Scientist: The site on this putative RNA binding domain protein, from a viral metagenome, mixes aromatic rings and small alanines with acidic side chains and polar backbone. How does a nanobody cover the greasy parts while satisfying the polar ones?

The target is MSSLTNIDSFLYKEATNVLSVTYHSGSIWDYHPVNPETYAALIASESLVRSIHSALRAGTVVGIKKLKDS

The starting nanobody is EVQLQASGGGFVQPGGSLRLSCAASGAISNVLVQGWFRQAPGKEREFVSAIIDDGEVRHYYADSVKGRFTISRDNSKNTVYLQMNSLRAEDTATYYCAWRERYRRGYSPTYWGQGTQVTVSS

Folding the sequences together gives this model.
């Protein structure tokens, strides 16, 4: 089955362990720390949004909303 | 819609090897992730390995399998492989492959295979 998300695009910055996500709403969030193995698991998951929310709930990553500078 | 068929599982003694295959029924020209996950009874599904093309093609492995498993692909056959060496009892699980397309305006479909059983026991 195809899955739809409210994510428009993303960029992973391996050197800084930051996953930057642009949402359909226009919001841009940076999530960190995201090491390479976590990055692979997140983007291979059935739902990237749900996986990010789970990581936030578990305290393994934090999210920072970006202002118009990306 | 693409369908994935995982195969190559079986029974093997500790220290043995198996090669899993994941073949796609249709062409995916816009693939982002080609990966393997596994789930043992009573446990949550866990990441094993993936090939990710997010601008560069890179290979990723869970720490528990690094040095023992190798992921590869043959684009001409729409097939991804997982070579599993030095197998251990804790590798026993149903192995699932999953492919994800690149995002297009919020759309990024993921396709899952039905799984193939790997059992490592003496």
């Amino acid at each position: 089955m195809s899955s739809l998300t409210n994510i428009d695009s993303f960029l992973y910055k391996e050197a800084t362990n930051v996953l930057s996500v642009t949402y359909h709403s226009g919001s841009i969030w940076d999530y960190h720390p995201v090491n390479p193995e976590t990055y692979a698991a997140l983007i291979a998951s059935e739902s990237l949004v749900r996986s990010i929310h789970s990581a936030l709930r578990a305290g393994t990553v934090v999210g920072i909303k970006k202002l118009k500078d990306s | 819609e693409v369908q994935l068929q995982a195969s190559g599982g079986g029974f093997v003694q500790p220290g043995g090897s198996l090669r899993l295959s994941c073949a796609a029924s249709g062409a995916i020209s816009n693939v982002l992730v080609q990966g393997w996950f596994r789930q043992a009874p009573g446990k949550e599904r866990e990441f094993v390995s993936a090939i990710i093309d997010d601008g560069e093609v890179r290979h990723y492995y869970a720490d528990s399998v690094k040095g023992r498993f190798t992921i590869s692909r043959d684009n001409s056959k729409n097939t991804v492989y997982l070579q599993m060496n030095s197998l251990r009892a804790e590798d026993t699980a149903t192995y699932y492959c999953a492919w994800r397309e690149r995002y297009r305006r919020g759309y990024s479909p993921t396709y899952w295979g039905q799984g193939t059983q790997v059992t490592v026991s003496s």

Colleague: All structures and effects on binding here are computed, not measured. Numbering runs sequentially along each chain, without antibody conventions, and every mutation is in the binder.

Scientist: True or false: arginine 100 to tyrosine, serine 108 to asparagine and tyrosine 111 to tryptophan, all in CDR3, would boost affinity.

Colleague: False; predicted affinity falls. Arg100 hydrogen-bonds to the backbone of target Ile43 and Ser45, while the other two make no steady contact. The mutant has no reliable pose, so losing those bonds is only a possible cause.

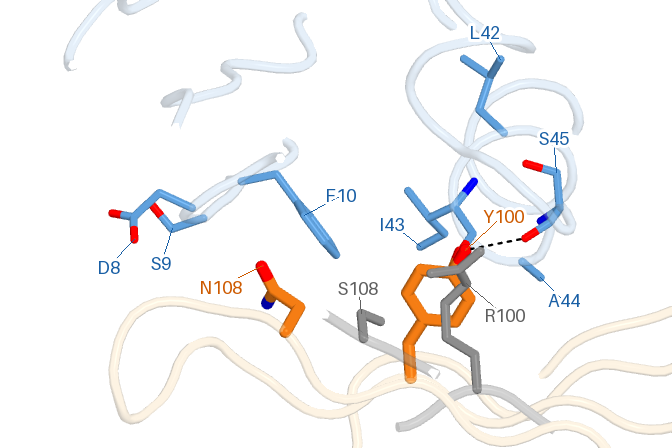
Arginine 100 to tyrosine and serine 108 to asparagine near target Phe10, Ile43 and Ser45, with old side chains gray, new ones orange and target residues blue. Dashes in these pictures mark polar contacts in a single prediction; only those that persist from model to model count as bonds in the text.

Scientist: Would isoleucine 52 to phenylalanine, in CDR2, hurt the grip?

Colleague: Yes, it weakens predicted binding. Ile52 rests against target Tyr39, Ala40 and Ile43. The mutant finds no convincing placement, perhaps because a rigid ring is too bulky there.

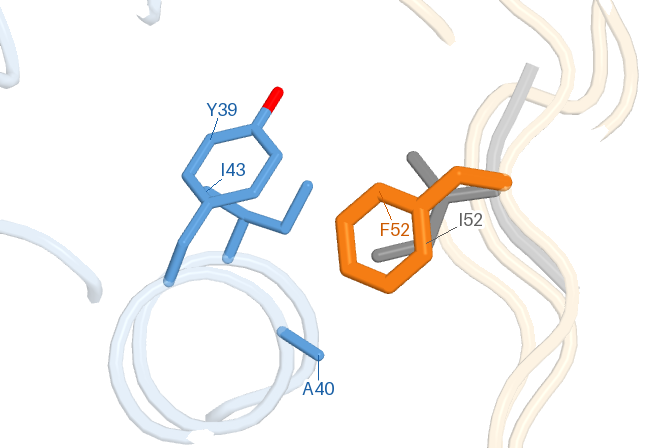
Isoleucine 52 to phenylalanine, laid onto the earlier pose, with target Tyr39, Ala40 and Ile43.

Scientist: Should aspartate 54 to tyrosine, with arginine 105 to glycine, be avoided?

Colleague: Not necessarily; the prediction is about neutral. CDR2 position 54 trades a hydrogen bond to target Tyr39 for packing and a backbone hydrogen bond at target Phe10. Position 105, in CDR3, makes no steady contact either way. The start remains the working design.

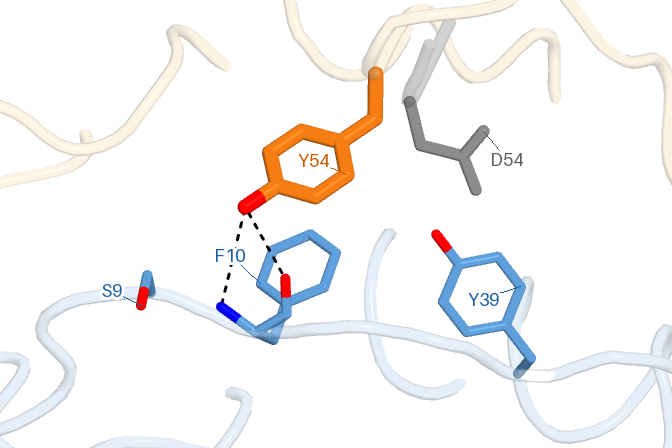
Aspartate 54 to tyrosine, with target Ser9, Phe10 and Tyr39.

Scientist: What is the impact of valine 57 to proline with arginine 58 to threonine?

Colleague: Predicted binding strength decreases, and the pose becomes uncertain. Val57 has no steady contact, but Arg58 forms a salt bridge with target Glu14 that threonine cannot make. Proline might also distort CDR2.

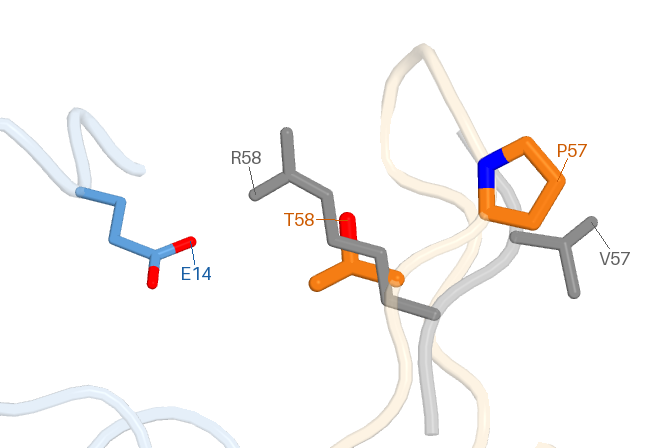
Valine 57 to proline and arginine 58 to threonine, with target Glu14.

Scientist: Give me a call on serine 108 to asparagine alone: keep, cut or indifferent?

Colleague: Indifferent; computed binding is about flat, so it isn't adopted. Asn108 only grazes target Thr5, and binder Gly106 gains a backbone hydrogen bond to target His24. That points to position 100 or 111 for the first mutant's decline.

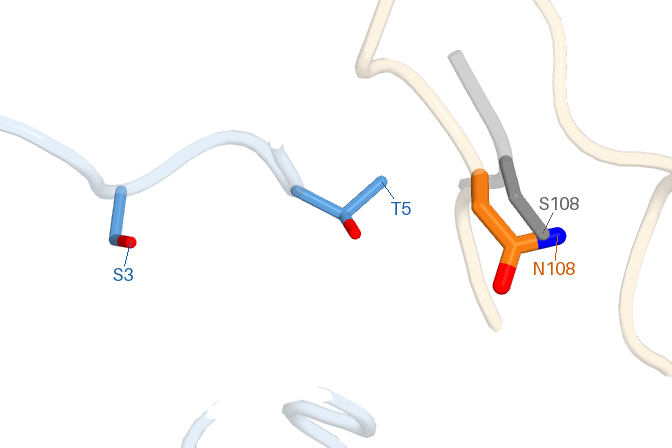
Serine 108 to asparagine, with target Ser3 and Thr5.

Scientist: Is the mutant with leucine 32 to isoleucine, aspartate 54 to asparagine and arginine 100 to lysine predicted to bind better?

Colleague: Yes, and it becomes the working design. In CDR1, Ile32 keeps target Phe10 but loses Ile43. Asn54 leaves target Tyr39 to pack against Phe10 and hydrogen-bond to its backbone. Lys100 retains the bond to target Ser45 but not Ile43. No single mutation can take credit, especially as Tyr54 made similar contacts without a gain.

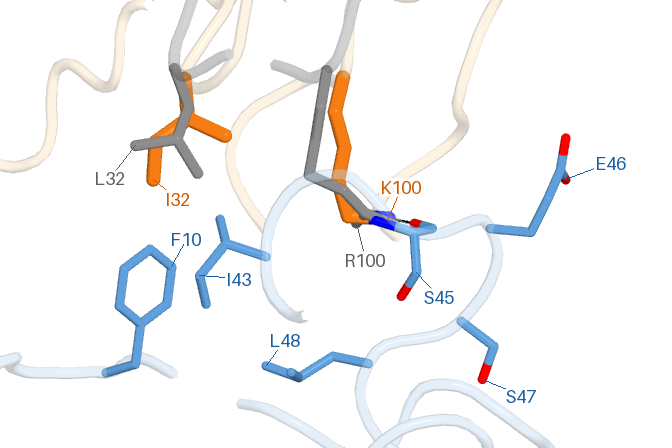
Arginine 100 to lysine and leucine 32 to isoleucine, with target Phe10, Ile43 and Ser45.

Scientist: True or false: isoleucine 32 to valine, arginine 58 to leucine and glycine 106 to valine would raise affinity.

Colleague: False; predicted affinity drops sharply, with no dependable pose. Ile32 contacts target Phe10, Arg58 pairs with Glu14, and Gly106 skims Asn6 and Ile7. Leucine cannot form the salt bridge, and valine may crowd the CDR3 loop, but the effects are entangled.

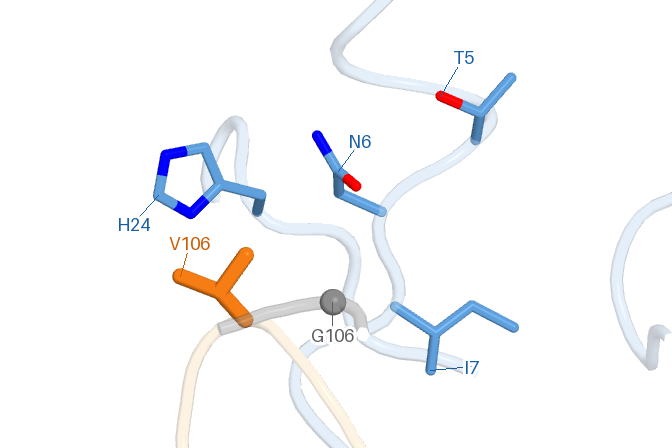
Glycine 106 to valine, with target Thr5, Asn6, Ile7 and His24.

Scientist: Would asparagine 54 to aspartate, with glycine 106 to serine, loosen the hold?

Colleague: Yes, predicted binding weakens and the placement is unresolved. Aspartate lacks the amide hydrogens that Asn54 may donate to the backbone of target Phe10. Serine could also restrict the loop where Gly106 approaches target Asn6 and Ile7.

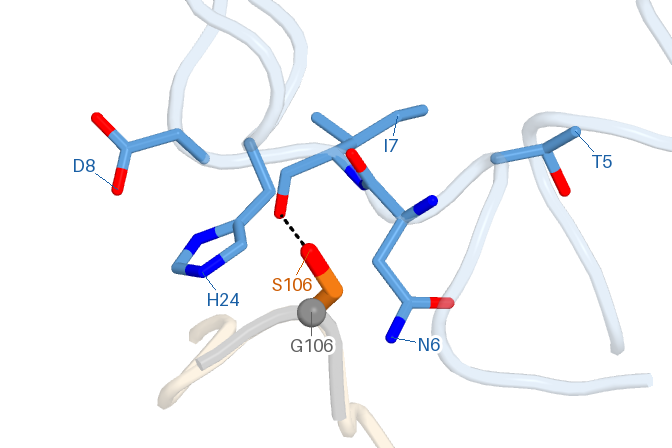
Glycine 106 to serine, with target Asn6, Ile7 and Asp8.

Scientist: Should we avoid isoleucine 52 to phenylalanine combined with threonine 110 to asparagine?

Colleague: Yes, modelled binding drops steeply, leaving no trustworthy pose. Thr110, in CDR3, only brushes target Ala44, Ser45 and Glu46. Replacing Ile52 against target Tyr39, Ala40 and Ile43 is the likelier cause, given its earlier effect alone.

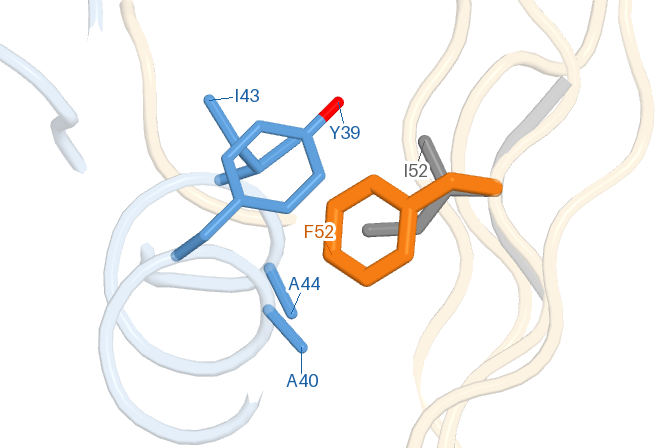
Isoleucine 52 to phenylalanine, laid onto the earlier pose, with target Tyr39, Ala40, Ile43 and Ala44.

Scientist: How do valine 33 to isoleucine and isoleucine 52 to serine affect binding?

Colleague: Predicted strength decreases greatly, and the binder has no clear position. Val33, in CDR1, sits against target Ile43 and Ala44, on the same helix Ile52 covers. Small, polar serine probably leaves that surface poorly covered, though Ile33 might also crowd it.

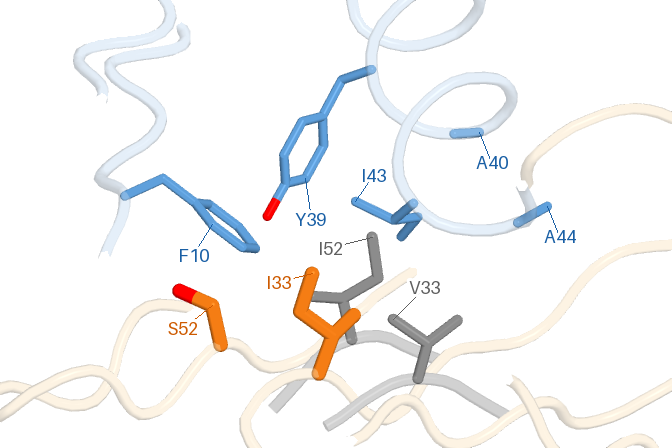
Valine 33 to isoleucine and isoleucine 52 to serine, with target Tyr39, Ala40, Ile43 and Ala44.

Scientist: Keep, cut or indifferent on tyrosine 107 to arginine with proline 109 to serine?

Colleague: Keep; predicted binding improves greatly, giving a new working design. Neither old CDR3 residue has a steady contact. Now Arg107 packs against target Ser3 and Leu4, and Ser109 hydrogen-bonds to the backbone of Met1 and Ser2. Binder Phe47, Lys100 and Tyr103 also add contacts with target Ala44, Ile43 and Thr5, respectively. The pair seems to recruit the target's amino terminus.

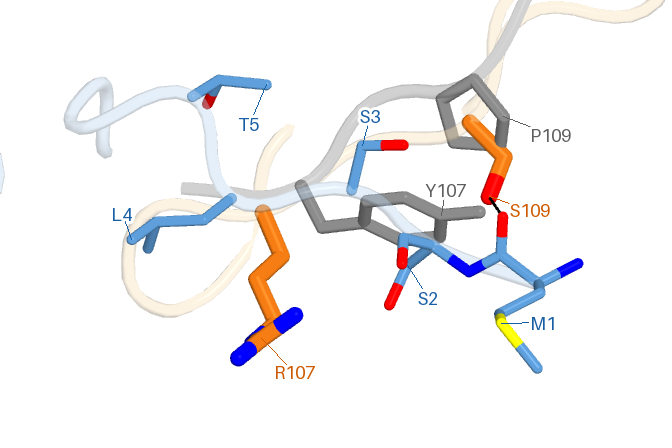
Tyrosine 107 to arginine and proline 109 to serine, with target Met1, Ser2, Ser3 and Leu4.

Scientist: Is threonine 110 to methionine predicted to give the better binder?

Colleague: Yes, and it joins the working design. Thr110 scarcely reaches target Glu46, whereas Met110 lies against Ser45 and Glu46. Its longer, flexible side chain plausibly fills a gap, although binder Tyr103 loses contact with target Asp8.

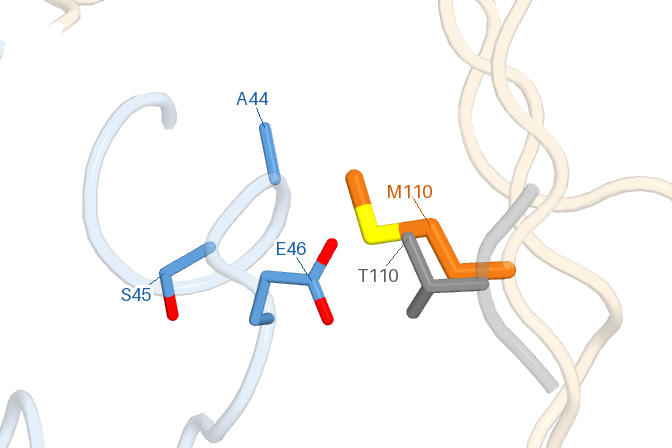
Threonine 110 to methionine, with target Ala44, Ser45 and Glu46.

Scientist: True or false: tyrosine 103 to leucine would improve affinity.

Colleague: False; computed affinity goes down. Tyr103 spans target Thr5, Ile7, Phe10 and Leu48, but leucine reaches only Phe10. Binder Met110 gains target Ala44, yet Gly106 loses its backbone hydrogen bonds to target Thr5, Asn6 and Ile7. The broad ring may both fill the site and brace CDR3.

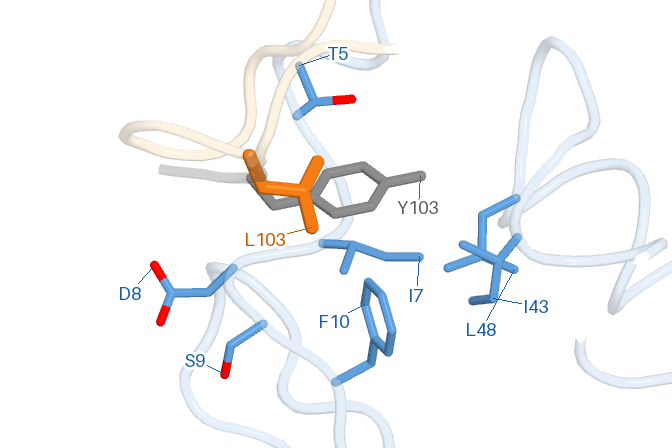
Tyrosine 103 to leucine, with target Thr5, Ile7, Phe10 and Leu48.

Scientist: Would asparagine 54 to aspartate, lysine 100 to arginine and tyrosine 103 to leucine hurt the grip?

Colleague: Yes, predicted binding is far weaker. Asp54 returns from target Phe10 to Tyr39, while Arg100 adds a bond to the backbone of target Glu46. Leu103 contacts target Ile7, Ser9 and Phe10 but misses Thr5 and Leu48, and Gly106 again loses backbone bonds. The drop exceeds leucine's alone, suggesting that one or both reversions also cost something.

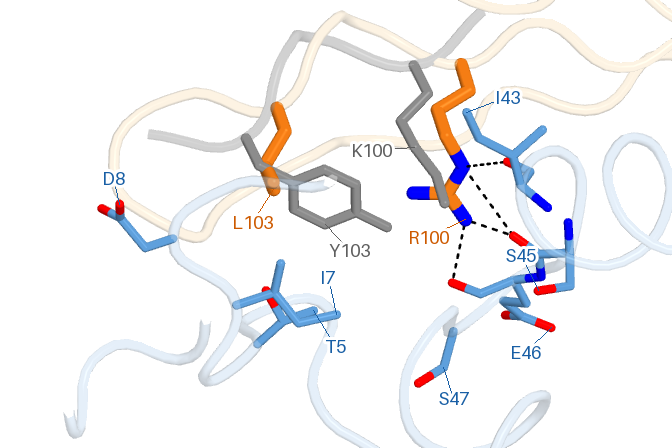
Tyrosine 103 to leucine and lysine 100 to arginine, with target Ile7, Ile43, Ser45 and Glu46.

Scientist: Should lysine 100 to tryptophan be avoided?

Colleague: Yes, expected binding drops sharply, with no settled pose. Lys100 donates hydrogen bonds to the backbone of target Ile43 and Ser45. This helix end probably suits a slender, positive side chain better than a bulky ring.

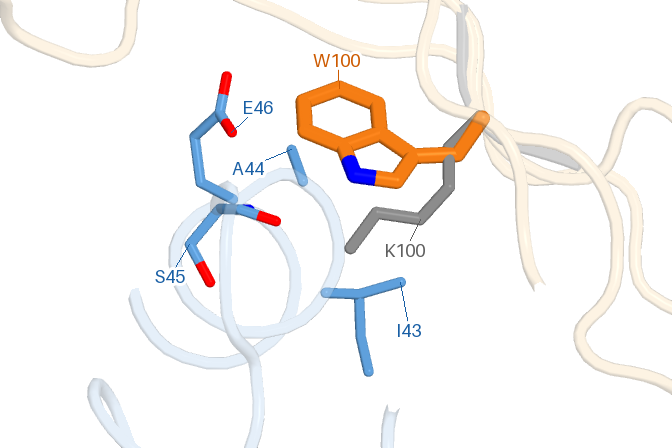
Lysine 100 to tryptophan, laid onto the earlier pose, with target Ile43, Ala44, Ser45 and Glu46.

Scientist: What is the impact of asparagine 54 to isoleucine with arginine 105 to histidine?

Colleague: Modelled binding strength decreases. Ile54 still packs against target Phe10 but cannot hydrogen-bond through its side chain. Position 105 remains marginal, shifting from target Asp8 and His24 to Asn6 and His24. The lost bond is a plausible, unisolated cause.

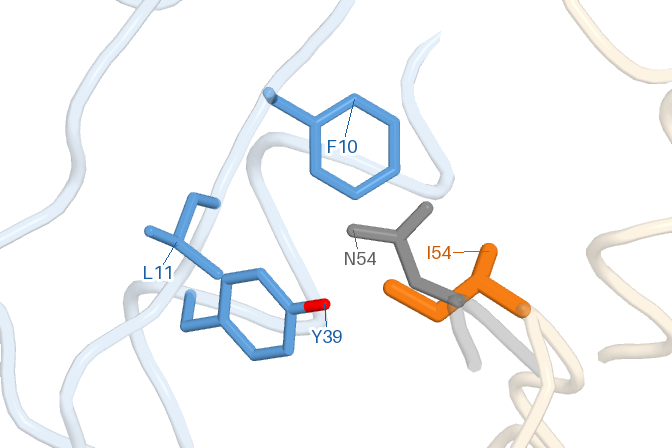
Asparagine 54 to isoleucine, with target Phe10, Leu11 and Tyr39.

Scientist: Your call on isoleucine 32 to valine alone?

Colleague: Keep; predicted binding improves, so it enters the working design. Both residues pack against target Phe10, so the contacts don't explain the gain. It does suggest that the earlier triple mutant containing Val32 suffered from position 58 or 106.

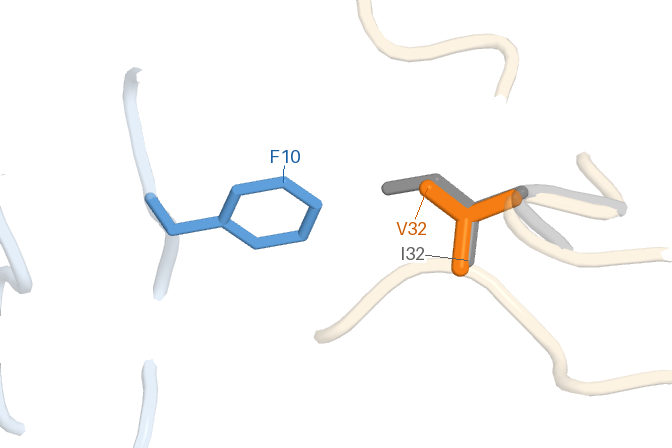
Isoleucine 32 to valine, with target Phe10.

Scientist: Is valine 31 to isoleucine, with serine 108 to tyrosine, predicted to bind better?

Colleague: No, far worse. CDR1 position 31 makes no steady contact either way. Tyr108, unlike the uninvolved serine, grazes target Ser2, Leu4, Ile7, Asp8 and Phe10. Binder Phe47 gains target Glu37, but Tyr103 loses Ile7, Phe10 and Leu48, so the new ring may displace a more useful one.

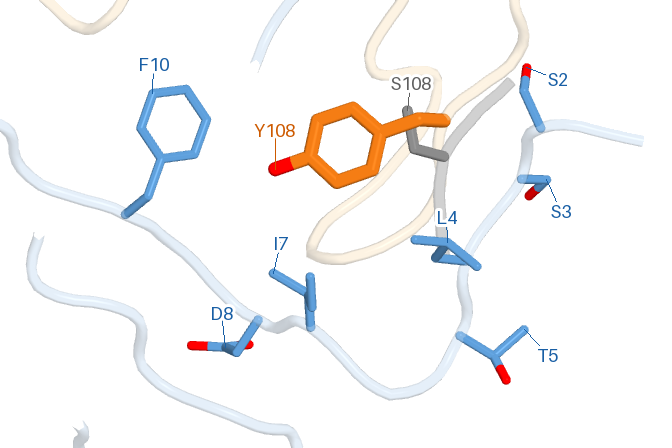
Serine 108 to tyrosine, with target Ser2, Leu4, Ile7, Asp8 and Phe10.

Scientist: Which design comes out best overall?

Colleague: The one carrying Val32, Asn54, Lys100, Arg107, Ser109 and Met110. It is predicted to bind far better than the start, with a confident interface.

Its sequence is EVQLQASGGGFVQPGGSLRLSCAASGAISNVVVQGWFRQAPGKEREFVSAIIDNGEVRHYYADSVKGRFTISRDNSKNTVYLQMNSLRAEDTATYYCAWKERYRRGRSSMYWGQGTQVTVSS

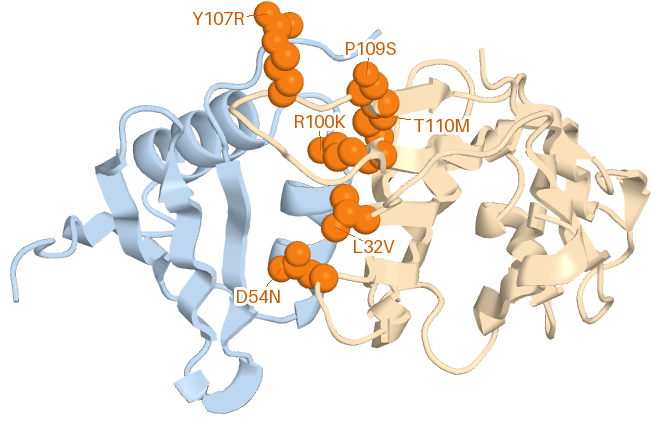
The final complex, with the target pale blue, the binder pale orange and side chains that differ from the start as orange spheres.

Scientist: So what does this target want from a binder?

Colleague: The predictions favor hydrophobic cover over the target helix from Pro36 to Ala44, supplied by binder Val33, Phe37, Phe47, Ile52 and Tyr60. Around target Phe10, they favor compact Val32, the amide of Asn54 and the broad ring of Tyr103. Binder Arg58 pairs with target Glu14, Lys100 bonds to the backbone of Ile43 and Ser45, and Gly106 bonds to Ile7 and Asp8. Met110 and framework Trp112 meet target Glu46. Arg107 with Ser109 is favored too, although their contacts with the target's amino terminus are not evident in the final model.

The predictions argue against phenylalanine at binder position 52, tryptophan at 100 and leucine at 103. Less certainly, since these came in combinations, they discourage removing Arg58, adding a side chain at 106, or placing serine at 52 or tyrosine at 108.